# An antibody Fv against a Corynebacterium thioredoxin family protein

Let us begin with a glutamine. It lay on a β-strand of our target, a thioredoxin family protein from Corynebacterium, and its amide could both donate and accept hydrogen bonds. Nearby were small hydrophobic side chains and an alanine-rich stretch of helix. Everything said here about structure and binding came from computation, and none of it was measured.

The target sequence was: MKQVELMVRATCGSCERVAAQIAPVVEQCGAQLTLVDVDASPSLNAEFGDRVPVVVIDGEEFACWEVDNADLAEALSE

The starting Fv was: VH: EVQLVESGGGLVQPGGSLRLSCAASGFTISSYGMHWVRQAPGKGLEWVAYIDTGAGSTSYADSVKGRFTISADTSKNTAYLQMNSLRAEDTAVYYCARSGHKTLLYLKYWGQGTLVTVSS VL: DIQMTQSPSSLSASVGDRVTITCRASQSVGFNLAWYQQKPGKAPKLLIYSVFLLASGVPSRFSGSRSGTDFTLTISSLQPEDFATYYCQQDNNLPLTFGQGTKVEIK

The two are predicted to dock like this:
Amino acid sequence: MKQVELMVRATCGSCERVAAQIAPVVEQCGAQLTLVDVDASPSLNAEFGDRVPVVVIDGEEFACWEVDNADLAEALSE
Amino acid sequence: EVQLVESGGGLVQPGGSLRLSCAASGFTISSYGMHWVRQAPGKGLEWVAYIDTGAGSTSYADSVKGRFTISADTSKNTAYLQMNSLRAEDTAVYYCARSGHKTLLYLKYWGQGTLVTVSS
Amino acid sequence: DIQMTQSPSSLSASVGDRVTITCRASQSVGFNLAWYQQKPGKAPKLLIYSVFLLASGVPSRFSGSRSGTDFTLTISSLQPEDFATYYCQQDNNLPLTFGQGTKVEIK
Repeated sequence: MKQVELMVRATCGSCERVAAQIAPVVEQCGAQLTLVDVDASPSLNAEFGDRVPVVVIDGEEFACWEVDNADLAEALSE
Repeated sequence: EVQLVESGGGLVQPGGSLRLSCAASGFTISSYGMHWVRQAPGKGLEWVAYIDTGAGSTSYADSVKGRFTISADTSKNTAYLQMNSLRAEDTAVYYCARSGHKTLLYLKYWGQGTLVTVSS
Repeated sequence: DIQMTQSPSSLSASVGDRVTITCRASQSVGFNLAWYQQKPGKAPKLLIYSVFLLASGVPSRFSGSRSGTDFTLTISSLQPEDFATYYCQQDNNLPLTFGQGTKVEIK
């Protein structure tokens, strides 16, 4: 089961939109979606804070800012 | 289709024991967190216990620590709640619930509940 | 343990009203906040997870939001089937903790 993390922050309006966009695809593909608050960790903030939202699949960055649902579904079906 | 069916509720005297069962179908319980949540008559929801059957880890609400034991039998795809030293305040409907996610703890699937009444 | 303070404990509303229920966590829970609906004699039903993500089959009139440790469930236009008791729950830490519940009744 693949792990999808969406790096977000509370002040990021596009983060909510992207989360809502990908959640159905992640569920349909049998993967798990976790929202990760980058402001809870200095290391997460340093790596991702200026680039949220960031989609990470099994620890590897997949996309930032926008994501194509078809590309995401293909990546999760491997 | 995911289903959870609780059984084993009933009337028991204070100080007594009871074992609840939660038969799962449509998924393998070793792949998800399993929980017990109770609701006293006319009251709100209270989380009781958790087991990660894959990792073997358990956790309990302070109100039941030392008295209740959550367990699972993966060969029967069933979780259990052993309740000992029961008190009147343990009277509730007991729900079995499964997480929606292997590592996240929100409760996506719920059984219908089984009533436990602790009374003289 | 994380305490969840839910308000109001009850409210009366008419069909078509906008309903807002709030929940405050005693410490940060990040995005680990869920909402449940419970009708009399039934098990709770997951409505929202991760603050604002709708569970499968939940109508779009339900929404969730966060401001710091304050969380809000909104029903944009109350329907007859929405008269129920609603619970928030933090799922950041064990033990899991619920708000006290909000009963939404017909005015």

Residues were numbered sequentially along each chain, without an antibody numbering scheme. A script chose the substitutions, and each variant was compared with the incumbent, the best design up to that point.

## VL Leu53Lys + Ser56Ile

The first variant changed two residues in CDR-L2. The starting design had no reliable predicted placement on the target, so neither had known partners. The calculation disfavored the pair. The placement stayed uncertain, leaving no contacts to explain the result.

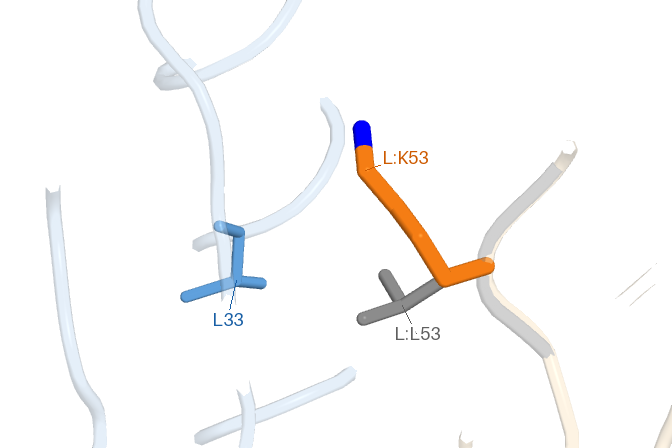
VL Leu53Lys near target Leu33, with the old binder overlaid on the new pose, the old side chain in gray, the new in orange and the target in blue. The close-ups each come from a single predicted structure, whose polar contacts are dashed; the text counts only contacts that most of the models share.

## VH His101Thr + VL Phe52His

Next, an imidazole in CDR-H3 became a small hydroxyl side chain, and a phenyl ring in CDR-L2 became an imidazole. Again, neither old residue had assignable contacts. This combination was predicted to be deleterious. No trustworthy complex emerged, and the starting design remained the incumbent.

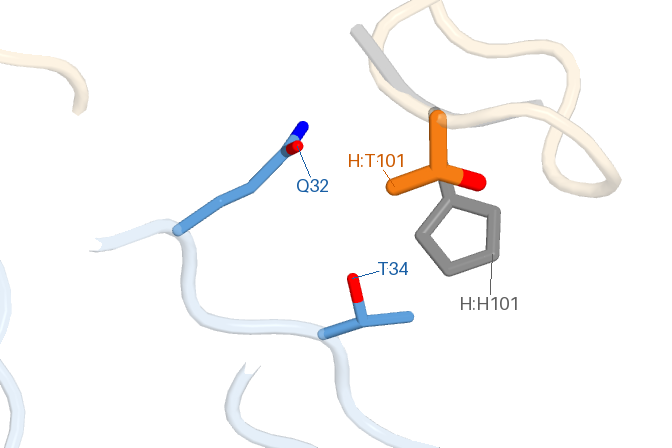
VH His101Thr near target Gln32 and Thr34, with the old binder overlaid on the new pose.

## VH Leu104Asn

Here a CDR-H3 leucine, its partners likewise unknown, was exchanged for an amide of similar size. The variant was expected to be a stronger binder and became the incumbent.

Now we had a credible pose, with VH Asn104 grazing target Gln32, Leu33 and Thr34. A strand with polar side chains and backbone groups plausibly suited an amide better than a hydrocarbon, although such light contact explained little by itself.

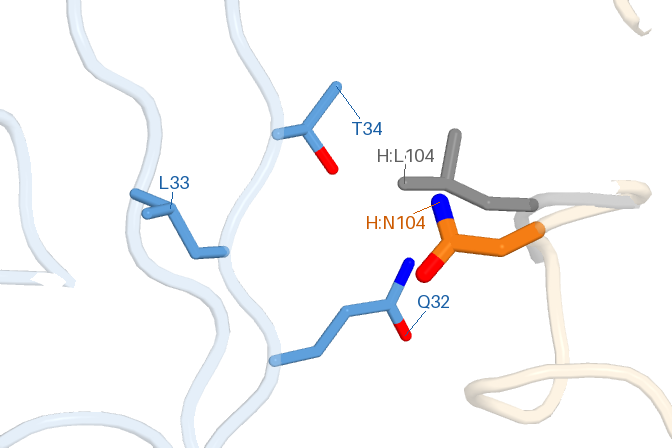
VH Leu104Asn beside target Gln32, Leu33 and Thr34.

## VL Phe31Ile

In that pose, VL Phe31 of CDR-L1 rested against target Val8, Arg9, Ala10, Leu35 and Asp37. Isoleucine there was predicted to be strongly deleterious. The model no longer settled on a pose, perhaps because a short, branched side chain could not cover the surface that a flat ring had spanned.

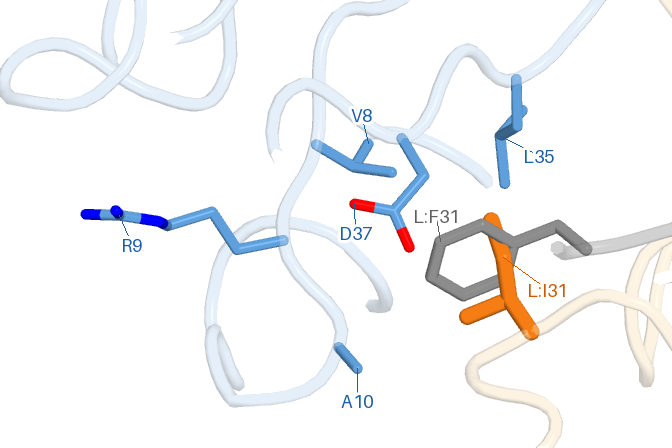
VL Phe31Ile with target Val8, Arg9, Ala10, Leu35 and Asp37.

## VH Lys102Arg + VL Leu53Phe

VH Lys102 in CDR-H3 had no persistent partner, while VL Leu53 lay against Ala19 on the target helix. The calculation heavily disfavored enlarging both. The placement became unreliable. A ring might have fitted poorly against the helix, but this variant could not separate the two changes.

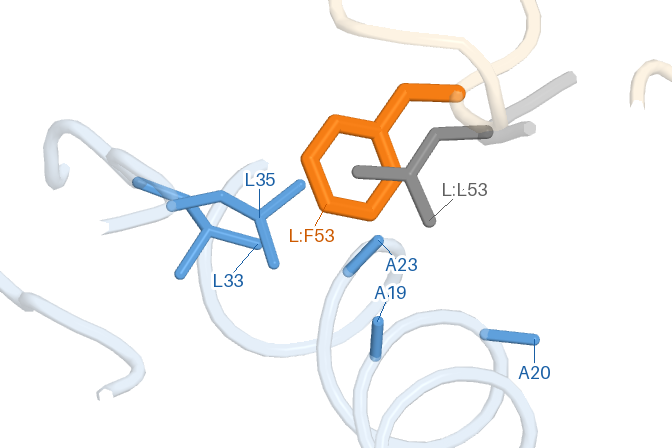
VL Leu53Phe with target Ala19, Ala20, Ala23, Leu33 and Leu35.

## VH Asn104Glu + VL Gly30Asn

Both old residues made only glancing contact, VH Asn104 with the target strand and VL Gly30, in CDR-L1, with target Asp37. The variant was expected to be a weaker binder, and its pose was uncertain. Glutamate lacked the amide's hydrogen-bond donor, and replacing glycine could have strained the loop; either might have mattered.

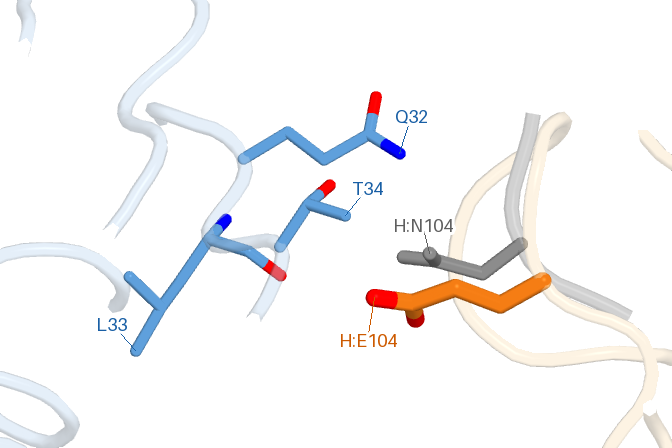
VH Asn104Glu beside target Gln32, Leu33 and Thr34.

## VH Lys102Arg + VL Phe52Gln

The arginine substitution at the unengaged VH Lys102 returned, this time with a change to VL Phe52, whose ring sat on target Glu16, Ala19 and Leu35. The prediction was strongly deleterious, with no dependable pose. Losing hydrophobic cover between helix and strand was a plausible cause, though the arginine could not be excluded.

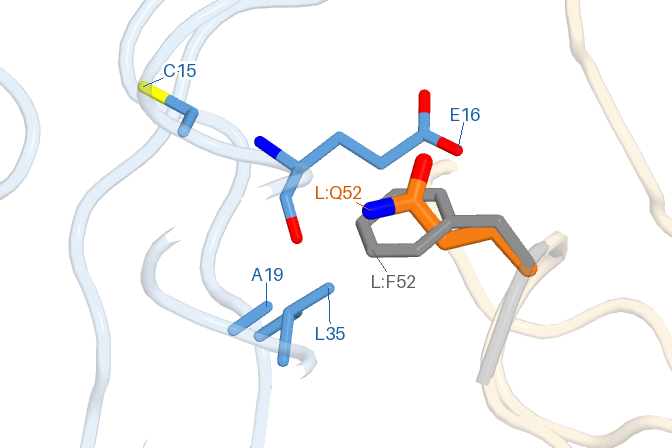
VL Phe52Gln with target Cys15, Glu16, Ala19 and Leu35, the variant overlaid on the earlier pose.

## VH Asn104Leu + Lys108Arg

This variant restored the original leucine where VH Asn104 brushed the target strand, and altered VH Lys108, a CDR-H3 residue just reaching target Glu27. It was expected to be a much weaker binder. The pose dissolved, consistent with the earlier preference for asparagine, while the arginine's share remained unknown.

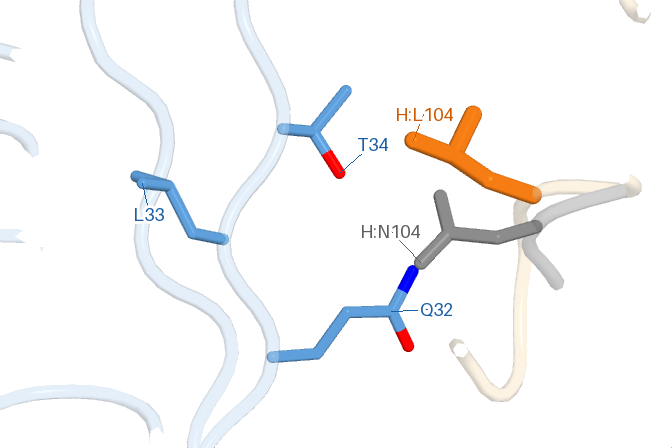
VH Asn104Leu with target Gln32, Leu33 and Thr34, the variant overlaid on the earlier pose.

## VH Gly100Asn

VH Gly100 in CDR-H3 had no lasting contact with the target. Adding an asparagine side chain was predicted to be beneficial, and the substitution was carried forward.

VH Asn100 packed against target Gln32. Notice that other positions responded too: VH Asn104 gained a hydrogen bond to the backbone of target Leu33, and VL Leu53 reached target Ala23. The added side chain seemed to seat the whole interface more closely.

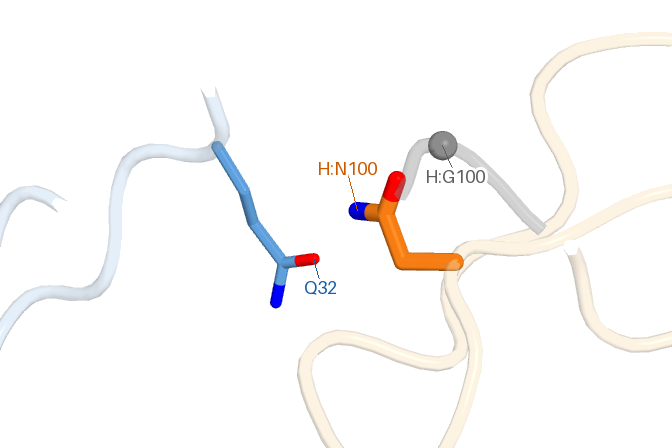
VH Gly100Asn beside target Gln32, with the old binder overlaid on the new pose.

## VH Thr103Ser + VL Leu53Met

In the incumbent, VH Thr103 of CDR-H3 hydrogen-bonded to target Gln32, and VL Leu53 covered target Ala19, Ala20 and Ala23. The calculation disfavored these two conservative changes.

The serine only skimmed Gln32 and Thr34, and the methionine lost Ala23. VL Phe31 also shifted, gaining target Arg9 but leaving Leu35. More flexible replacements probably loosened the fit at one or both sites.

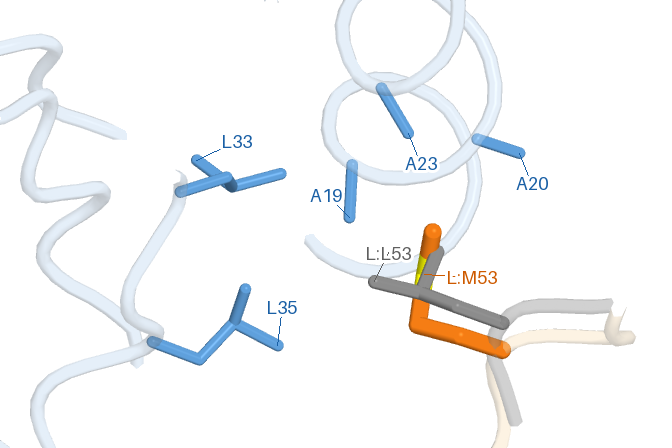
VL Leu53Met with target Ala19, Ala20, Ala23, Leu33 and Leu35.

## VH Thr103Pro + Asn104Gln

Both residues had been making hydrogen bonds, VH Thr103 to target Gln32 and VH Asn104 to target Thr34 and the Leu33 backbone. The double substitution was favored by the calculation and gave a new incumbent.

Those bonds were gone. Instead, VH Pro103 packed on Thr34, VH Gln104 lay along Gln32, Leu33 and Thr34, and the backbone of VH His101 bonded to Gln32. Proline may have stiffened the loop in a useful shape, but neither change was tested alone.

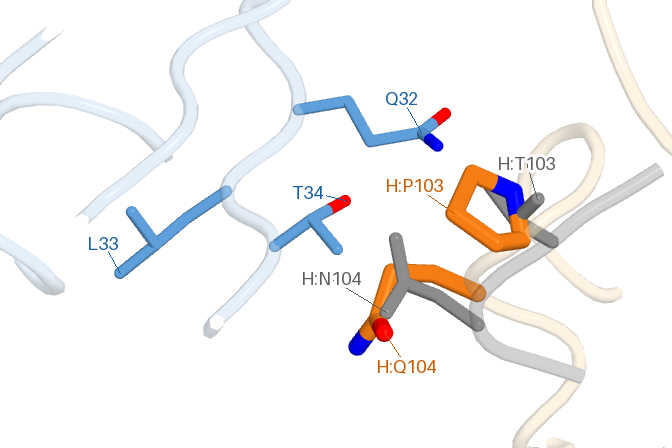
VH Thr103Pro + Asn104Gln with target Gln32, Leu33 and Thr34.

## VH Gln104Asn + VL Phe31Tyr

VH Gln104, lying along the target strand, was shortened again, and VL Phe31, then on target Val8, Leu35 and Asp37, received a hydroxyl. Together they were predicted to be beneficial, and both were kept.

VH Asn104 hydrogen-bonded to target Gln32, Thr34 and the Leu33 backbone, while VL Tyr31 retained the phenylalanine's partners. The shorter amide appeared to match the strand's spacing better, although the tyrosine might also have contributed.

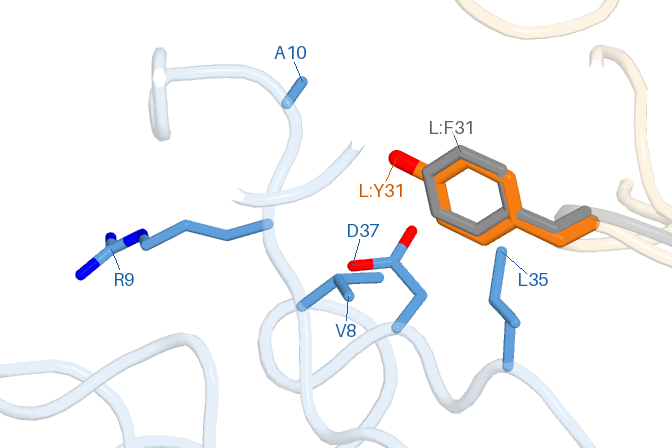
VL Phe31Tyr with target Val8, Arg9, Ala10, Leu35 and Asp37.

## VH Tyr32Leu + VL Phe52Ile

Two aromatic residues became aliphatic. VH Tyr32 in CDR-H1 had touched target Met1, and VL Phe52 had spanned target Glu16, Ala19 and Leu35. The result was expected to be a weaker binder. The leucine found no stable partner and the isoleucine lost Ala19, suggesting that the smaller side chains lacked reach.

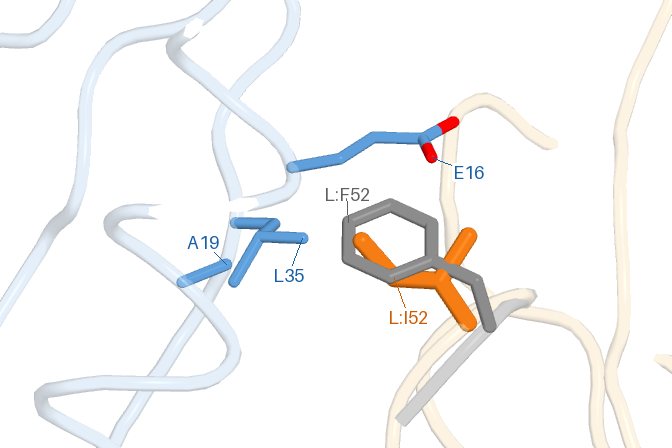
VL Phe52Ile with target Glu16, Ala19 and Leu35.

## VH Asn100Arg

VH Asn100, nestled against target Gln32, was replaced by a long, charged side chain. The calculation disfavored this by a wide margin. The arginine still packed on Gln32, so the contacts did not explain the penalty; its bulk or charge may have been hard to accommodate.

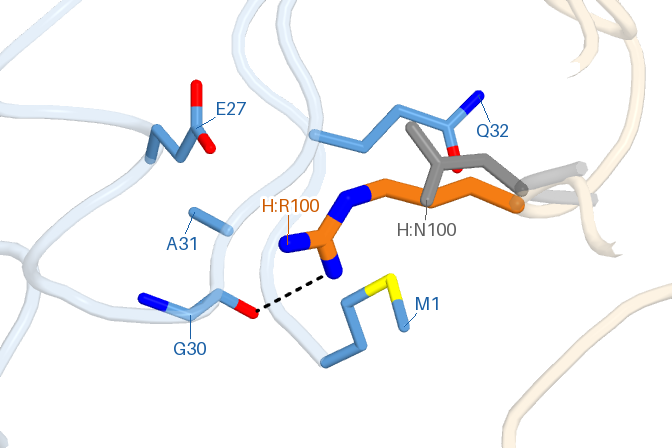
VH Asn100Arg with target Met1, Glu27, Gly30, Ala31 and Gln32.

## VL Leu53Phe

Phenylalanine was now tried alone in place of VL Leu53, which covered target Ala19, Ala20 and Ala23. It was predicted to be strongly deleterious.

The ring reached target Leu33 and Leu35 but left Ala20. Meanwhile, VL Phe52 lost its packing on Ala19, and VH Asn104 lost its packing on Thr34. The larger residue apparently gained its new contacts by displacing other parts of the interface.

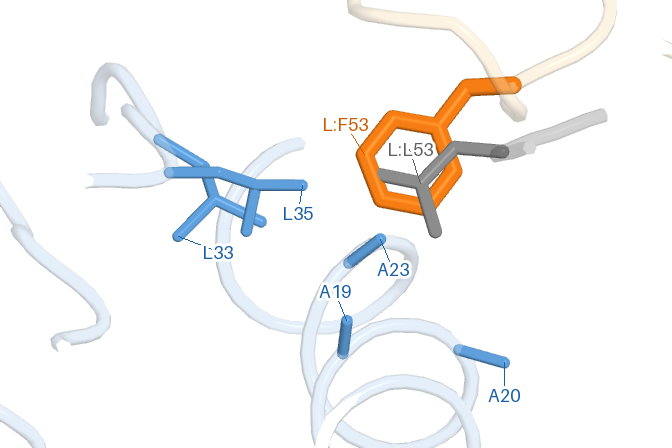
VL Leu53Phe with target Ala19, Ala20, Ala23, Leu33 and Leu35.

## What the target asked of a binder

The best design carried VH Gly100Asn + Thr103Pro + Leu104Asn and VL Phe31Tyr. It had a confident modelled interface and was expected to be a much stronger binder than the start.

Its sequence was: VH: EVQLVESGGGLVQPGGSLRLSCAASGFTISSYGMHWVRQAPGKGLEWVAYIDTGAGSTSYADSVKGRFTISADTSKNTAYLQMNSLRAEDTAVYYCARSNHKPNLYLKYWGQGTLVTVSS VL: DIQMTQSPSSLSASVGDRVTITCRASQSVGYNLAWYQQKPGKAPKLLIYSVFLLASGVPSRFSGSRSGTDFTLTISSLQPEDFATYYCQQDNNLPLTFGQGTKVEIK

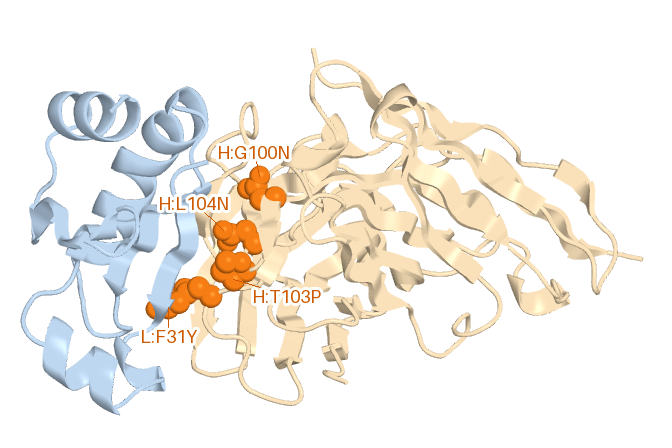
The final complex, with the target in pale blue, the binder in pale orange and side chains differing from the start as orange spheres.

Along the target strand from Gln32 to Thr34, the predictions favored compact residues in CDR-H3: asparagine at VH 104 for hydrogen bonding, asparagine at VH 100 for packing and, less certainly, proline at VH 103. The backbone of VH His101 added a bond to Gln32.

Around target Leu35 they favored aromatic rings at VL 31 and, on evidence from paired substitutions only, VL 52. Against the helix alanines, they preferred leucine at VL 53. VH Tyr32 covered target Met1, and modelled salt bridges joined VH Lys108 to target Glu27 and framework VL Arg66 to target Asp37, though none of these was tested in isolation.

The clearest things to avoid, according to the predictions, were leucine at VH 104, arginine at VH 100, isoleucine at VL 31 and phenylalanine at VL 53.